# Minibinder design against a Bacillota DUF3168 protein

A tryptophan, flanked by phenylalanines and a histidine, marks the strand surface studied here on a DUF3168 domain-containing protein from Bacillota. The sequence may represent just one domain.

Target sequence: MSPEQKVFTRLRRLCVNLFGADSVYDYLPPADVSYPFVFIGEQFAQTYREHKDGRNKDTQTTIHVWHNDYKKRGELSSMIHQIEDAIAKEFGVNGENYSSQIIVDNTTSVALMHGIIEPNIKI

Starting binder, 68 residues: SREEELRRIAEEIAREIARRHPGENLSYSKLVRLYQEEIGGRYKFGNPRELLRVMYLAAERYRELIAQ

This is the structural model for those sequences.
């Protein structure tokens, strides 16, 4: 298993431990998915060529959290914090670089709350 | 078909982001953010599945466009 896949598997496990397997998708969710849910996307690794041999690289995996009730913004925020805390505990200094945001996603037929977490895990 | 429409939308998104951000090599995460901020009001999707499908296709196409 590649280092990138190991990071993905660990991230998925953290989300499953937090919210249950039925709420976490690593493949495209069905059109009638139940809310809230977590989608952990395919990772995109960029190989760095440092001046020596390029052995170090970061992974980019985007974790999406979706909710269909804007009155539950606190619940969505709590899910994001739980994921961020779990990543920090799991990866230590190698996982301390990340960003997150919550948006109202107006690109769907029903406006949804959409949390986006962008961990940058050193491998 | 709907898949063909999603692919056409993804092509438009990828080309627009490449046009607006020339000379950059944007990560998937940044493509998602820029789509939402700069383009998101232009398209409507039935559910998160369709949005996720389009963003994967757009990222793939973006990689091809900047490699030319």
């Amino acid at each position: 298993m590649s280092p990138e896949q190991k990071v993905f598997t660990r991230l998925r496990r953290l989300c499953v431990n937090l919210f249950g397997a039925d709420s976490v998708y690593d493949y495209l969710p069905p059109a009638d998915v139940s809310y809230p849910f977590v989608f952990i996307g395919e990772q995109f690794a960029q190989t760095y060529r440092e001046h020596k041999d390029g052995r170090n690289k970061d992974t980019q995996t985007t974790i999406h959290v979706w909710h269909n009730d804007y009155k539950k913004r606190g619940e969505l925020s709590s899910m994001i914090h739980q994921i961020e805390d779990a990543i920090a505990k799991e990866f230590g200094v190698n996982g301390e670089n990340y960003s997150s945001q919550i948006i109202v996603d107006n690109t769907t037929s029903v406006a949804l709350m959409h949390g986006i977490i962008e961990p940058n895990i050193k491998i | 078909s709907r898949e063909e429409e999603l692919r056409r939308i993804a092509e438009e998104i990828a080309r627009e982001i490449a046009r607006r951000h020339p000379g950059e090599n944007l990560s998937y995460s940044k493509l998602v953010r820029l789509y939402q901020e700069e383009i998101g009001g232009r398209y409507k999707f039935g559910n998160p599945r369709e949005l996720l499908r389009v963003m994967y296709l757009a990222a793939e196409r973006y990689r091809e466009l900047i490699a030319q």

All structures are models, and every effect on binding is a computed estimate that no experiment has checked. Each variant adds binder mutations to the incumbent, the best design so far, and is compared with it.

## 1. Positions 47 and 48

Asn47 to Ser with Pro48 to Leu reduces predicted binding. In the incumbent, loop residue Asn47 touches target Ala31, while Pro48 starts helix 3 against target Tyr35, Phe37, Trp66 and Leu112. The variant cannot be placed reliably on the target. Leucine may fit this cluster poorly, though the serine could also be responsible.

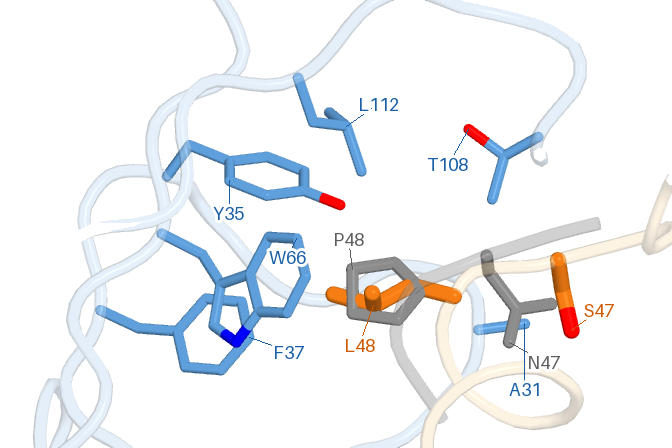
Pro48 to Leu and Asn47 to Ser near target Ala31, Phe37 and Trp66, with old side chains gray, new ones orange and target residues blue. Here and below, any dashes link polar atoms that lie close in one sampled model; the text counts only contacts that most of the models share.

## 2. Positions 46 and 52

Gly46 to Lys with Leu52 to Trp underperforms in silico. Loop residue Gly46 only grazes target Ser109, whereas Leu52, on helix 3, rests on target Pro29, Phe39 and His64. No dependable complex emerges. Tryptophan may be too bulky, or the loop may need glycine's flexibility.

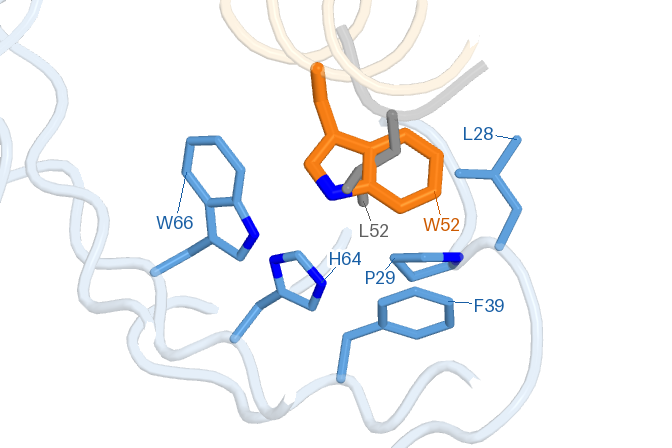
Leu52 to Trp beside target Pro29, Phe39 and His64.

## 3. Positions 29 and 52

Ser29 to Lys with Leu52 to Lys is predicted to bind far worse. Ser29, on helix 2, lies against target Glu118, a plausible partner for lysine, yet the variant's placement is uncertain. A charge in Leu52's largely nonpolar surroundings could outweigh any such attraction.

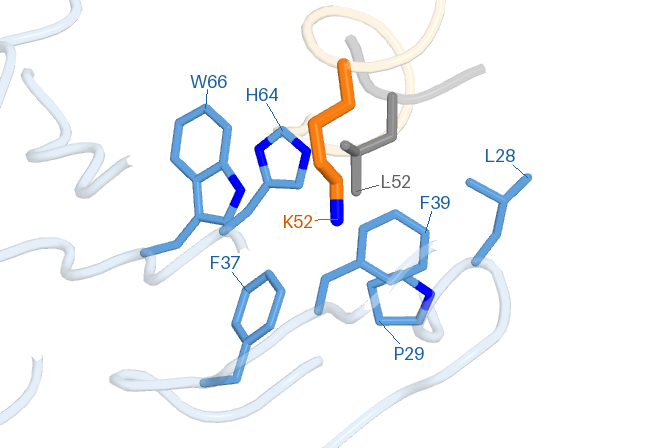
Leu52 to Lys among target Pro29, Phe37, Phe39 and His64.

## 4. Positions 32 and 52

With Val32 to Thr and Leu52 to Glu, predicted binding is reduced. Val32, on helix 2, makes only glancing contact with target Ile116. Again the models yield no trustworthy arrangement. Position 52 may dislike either charge, although both mutations add polarity.

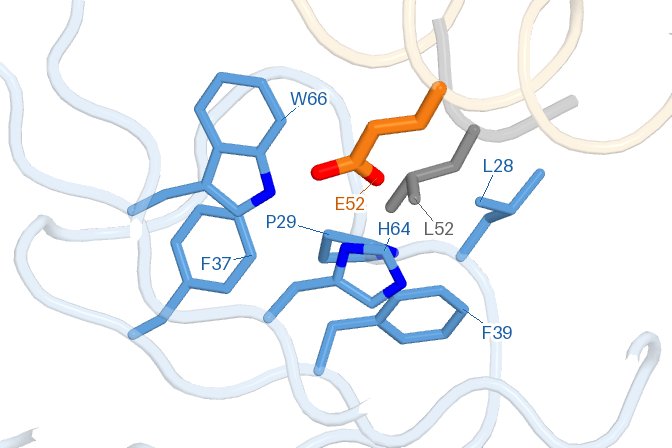
Leu52 to Glu facing target Pro29, Phe39 and Trp66.

## 5. Positions 28 and 45

Tyr28 to Leu with Phe45 to Asn underperforms in silico, leaving no well-defined complex. Tyr28, on helix 2, originally meets target Thr62. Loop residue Phe45 covers target Thr107 and makes backbone hydrogen bonds to it and to target Ser109. Asparagine could keep those bonds, but losing the ring may unsettle the loop.

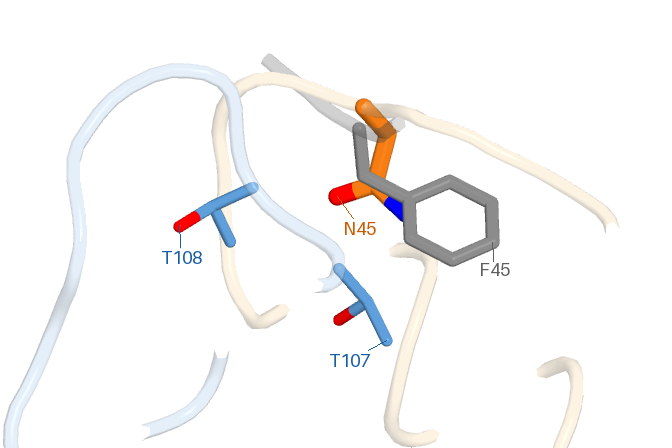
Phe45 to Asn next to target Thr107 and Thr108.

## 6. Positions 30 and 36

Lys30 to Arg with Gln36 to Ser leaves predicted binding essentially unchanged, so the incumbent stays. Both lie on helix 2, and neither residue at 30 engages the target steadily. Serine gives up Gln36's hydrogen bond to target Asp105 and only brushes target Ile103, while binder Arg33 gains contact with target Gln101. That hydrogen bond appears dispensable.

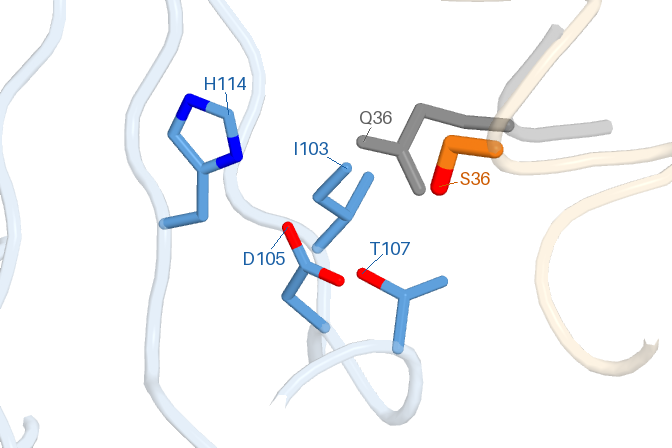
Gln36 to Ser near target Ile103 and Asp105.

## 7. Positions 36 and 49

Gln36 to Lys with Arg49 to Met is predicted to bind worse. Arg49, on helix 3, hydrogen-bonds to the backbone of target Leu28 and Pro29, which methionine's side chain cannot do. Lysine might pair with target Asp105, but the modeled complex is too uncertain to tell.

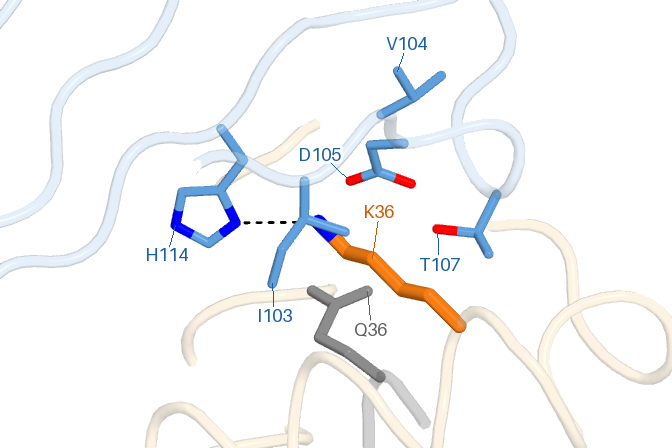
Gln36 to Lys beside target Ile103, Asp105 and His114.

## 8. Positions 36 and 48

Gln36 to Glu with Pro48 to Val improves predicted binding and becomes the incumbent. Valine keeps proline's contacts with target Phe37, Trp66 and Leu112, though not target Tyr35. Glutamate leans on target Ile103 and hydrogen-bonds to target His114, despite a nearby like charge on target Asp105. Elsewhere, binder Arg33 gains target Ile103 while binder Leu52 loses target His64. Compact nonpolar packing and the new bond may both contribute.

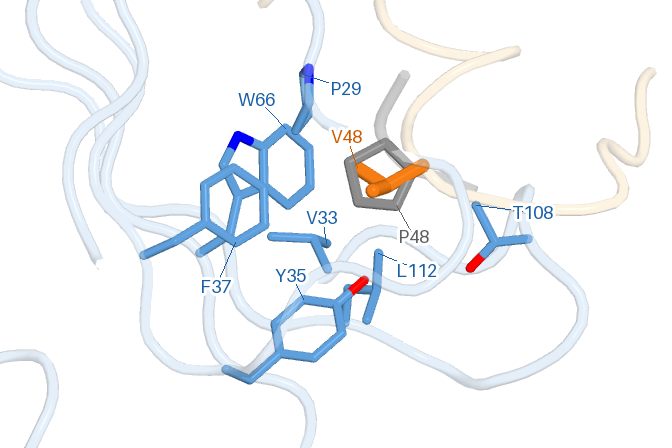
Pro48 to Val against target Phe37, Trp66 and Leu112.

## 9. Positions 36 and 48

Glu36 to Ala with Val48 to Ile performs about equally in silico and is not kept. Alanine loses the bond to target His114, but also the charge beside target Asp105. Of valine's partners, isoleucine retains only target Trp66. Relief of repulsion may offset these losses.

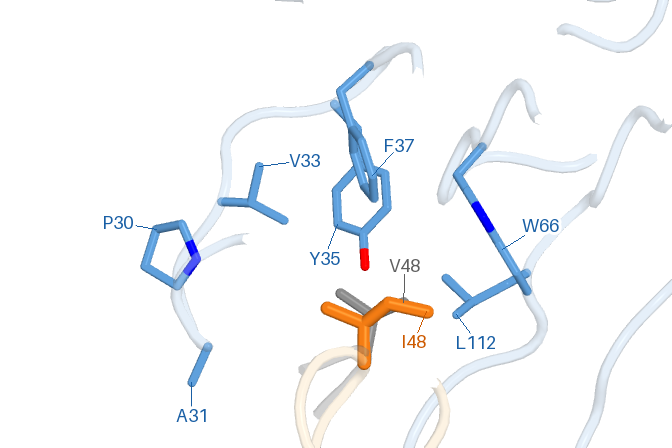
Val48 to Ile near target Phe37, Trp66 and Leu112.

## 10. Positions 36 and 48

Predicted binding is sharply reduced by Glu36 to Gln with Val48 to Lys, and no credible complex forms in the models. Glutamine merely restores the starting residue, so lysine is the likelier cause: it brings a charge to the target's nonpolar Phe37, Trp66 and Leu112 cluster.

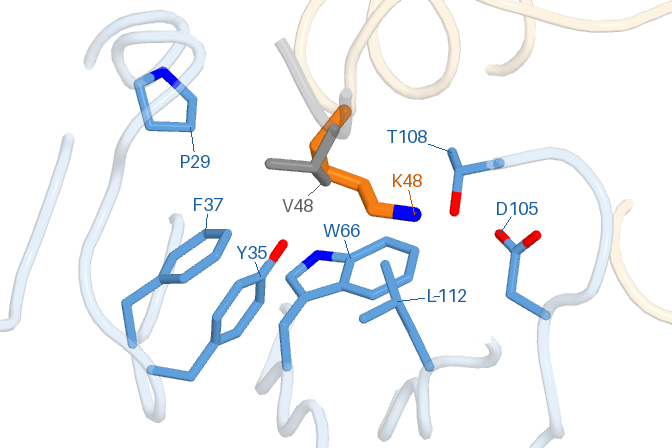
Val48 to Lys among target Phe37, Trp66 and Leu112.

## 11. Positions 35 and 51

Tyr35 to Arg with Leu51 to Ile outperforms the incumbent in silico by a wide margin and replaces it. On helix 2, position 35 trades contact with target Thr107 for a salt bridge to target Asp105. On helix 3, isoleucine keeps target Trp66 but releases target Thr108. Binder Lys44 loses its bond to the backbone of target Asn106. The salt bridge is an appealing explanation, though neither mutation is tested alone.

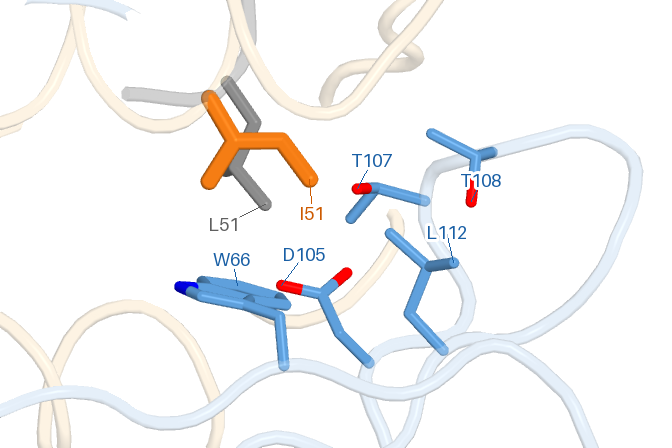
Leu51 to Ile beside target Trp66, Asp105 and Thr108.

## 12. Positions 40 and 49

Gly40 to Arg with Arg49 to Met reduces predicted binding. In the loop, glycine skims target Thr107, and arginine finds no lasting partner. Methionine loses the backbone bonds to target Leu28 and Pro29 and touches that loop only lightly. Binder Glu36 also loses its bond to target His114. These losses, or a change in the binder's loop shape, could explain the result.

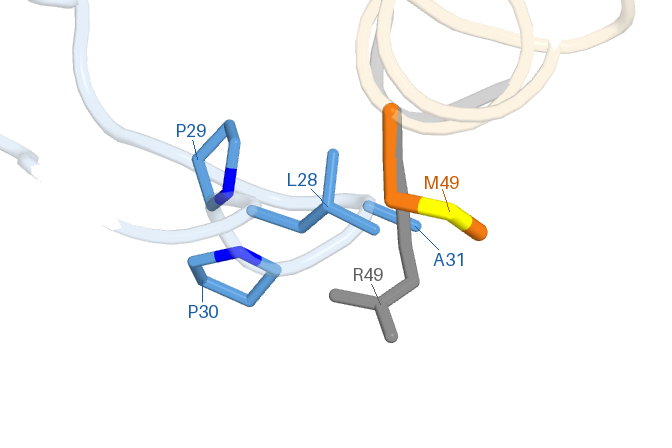
Arg49 to Met along target Leu28, Pro29, Pro30 and Ala31.

## 13. Positions 56 and 59

Tyr56 to Leu with Ala59 to Gln, both on helix 3, is predicted to bind better and takes over as incumbent. Tyrosine contacts target Glu42 and hydrogen-bonds to the backbone of target Gly41; leucine instead settles on target Phe39, a natural nonpolar partner. Neither residue at 59 makes steady contact.

Helix 2 also adjusts. Binder Tyr28 gains a backbone hydrogen bond to target Glu118, and binder Ser29 bonds to target Gln101 and meets target Ile116, while binder Glu36 leaves target Ile103 and His114. The benefit may therefore be spread across the interface.

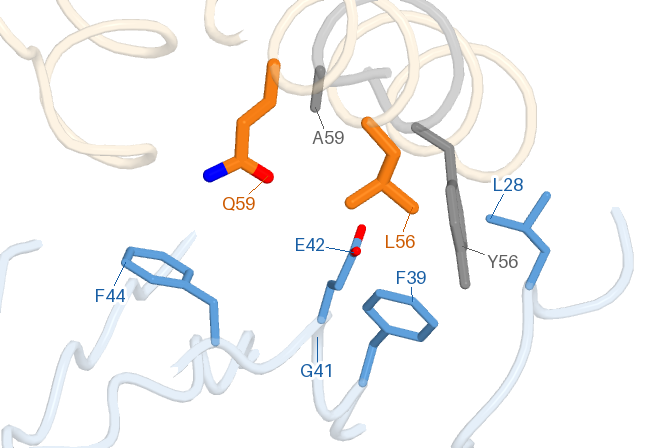
Tyr56 to Leu and Ala59 to Gln, with target Phe39, Gly41 and Glu42.

## 14. Positions 28 and 49

Predicted binding is about the same with Tyr28 to Asn and Arg49 to Ala, so neither is adopted. Asparagine abandons target Thr62, His64, Ile116 and Glu118, and alanine loses the bonds to target Leu28 and Pro29. New contacts may compensate: binder Leu52 reaches target Phe37, and binder Met55 meets target Phe39 and Glu42. Neither original side chain seems indispensable.

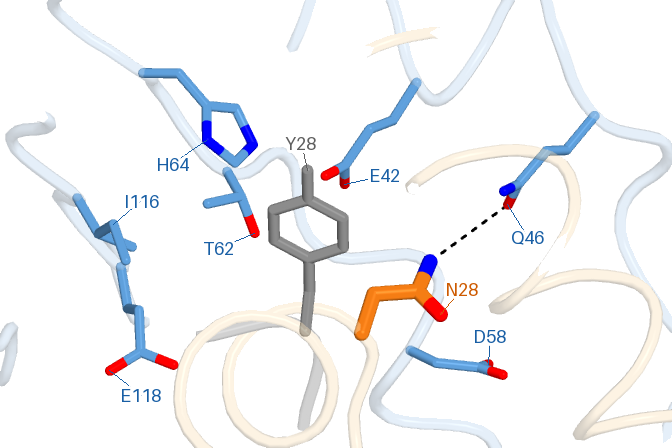
Tyr28 to Asn near target Glu42, Thr62, His64 and Ile116.

## 15. Positions 36 and 56

Glu36 to Lys with Leu56 to Gln underperforms in silico. Lysine replaces glutamate's hydrogen bonds to target Asn106 with a salt bridge to target Asp105 and a bond to target His114. Glutamine, however, leaves target Phe39 for target Leu28, and binder Tyr28 and Ser29 lose their recently gained contacts. An added salt bridge seems insufficient to cover those losses.

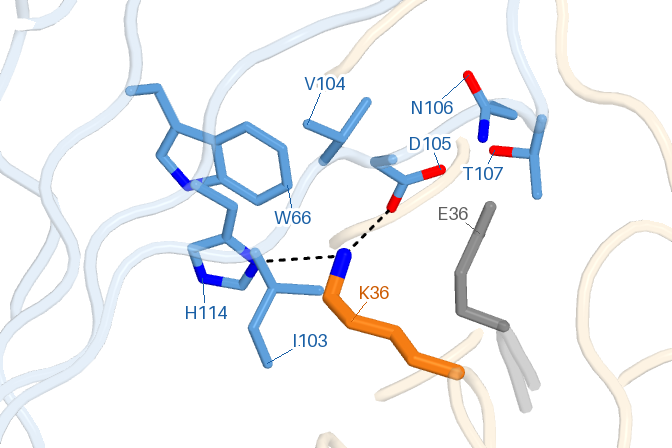
Glu36 to Lys with target Asp105, Asn106 and His114.

## 16. Positions 36 and 48

Glu36 to Ser with Val48 to Ile is predicted to bind worse. Serine bonds to the backbone of target Val104 instead of target Asn106. Isoleucine keeps target Phe37 and Trp66 but exchanges target Tyr35 and Leu112 for target Ala31. Binder Met55 gains contacts, while binder Ser29 and Val32 lose some. Both mutations appear in earlier neutral variants, so the cost probably depends on context.

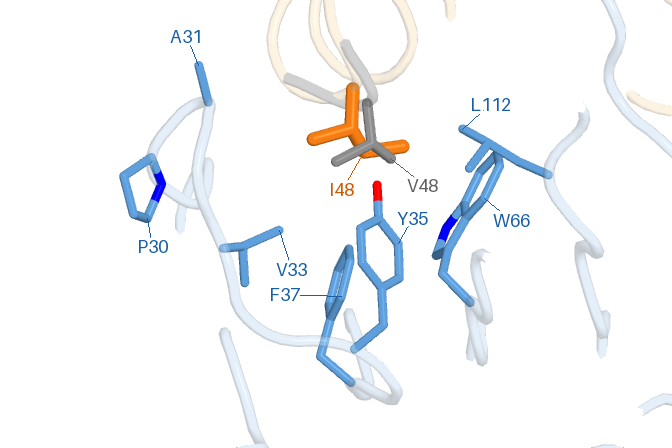
Val48 to Ile among target Ala31, Tyr35, Phe37 and Trp66.

## 17. Positions 33 and 52

Arg33 to Ile with Leu52 to His reduces predicted binding. On helix 2, isoleucine retains contact with target Ile103 but loses arginine's hydrogen bond to target Gln101. Histidine keeps leucine's partners and adds a bond to target Trp66, yet binder Val48 loses target Leu112. The lost bond or the burial of a polar ring may be responsible.

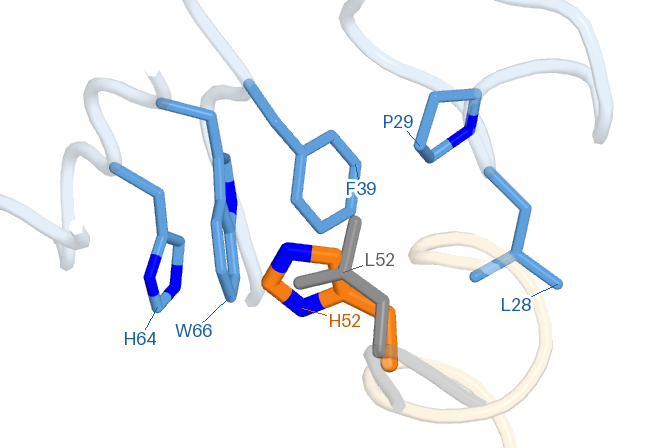
Leu52 to His against target Pro29, Phe39, His64 and Trp66.

## What the target wants

The best design is variant 13, which carries Tyr35 to Arg, Gln36 to Glu, Pro48 to Val, Leu51 to Ile, Tyr56 to Leu and Ala59 to Gln. It is predicted to bind far better than the start, with a confidently modeled interface.

Final sequence: SREEELRRIAEEIAREIARRHPGENLSYSKLVRLREEEIGGRYKFGNVREILRVMLLAQERYRELIAQ

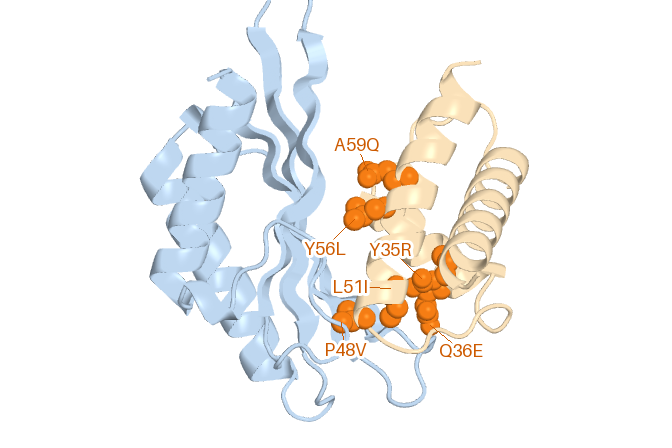
The final complex, with the target pale blue, the binder pale orange and side chains changed from the start as orange spheres.

The predictions favor aliphatic side chains along binder helix 3: Val48, Ile51 and Leu52 around target Trp66, and Leu56 on target Phe39. On helix 2 they favor Arg35 paired with target Asp105, Ser29 and Arg33 bonding to target Gln101, and nonpolar Val32 on target Ile103, His114 and Ile116. Between the helices, binder Phe45 holds target Thr107 through its ring and backbone. Binder Tyr28 and Arg49 make extensive contacts but can be replaced together, and position 36 accepts several residues, depending on context.

The models argue against lysine at binder positions 36 and 48, methionine at 49, and charged or aromatic replacements for Leu52. Because every variant pairs mutations, these preferences remain inferences.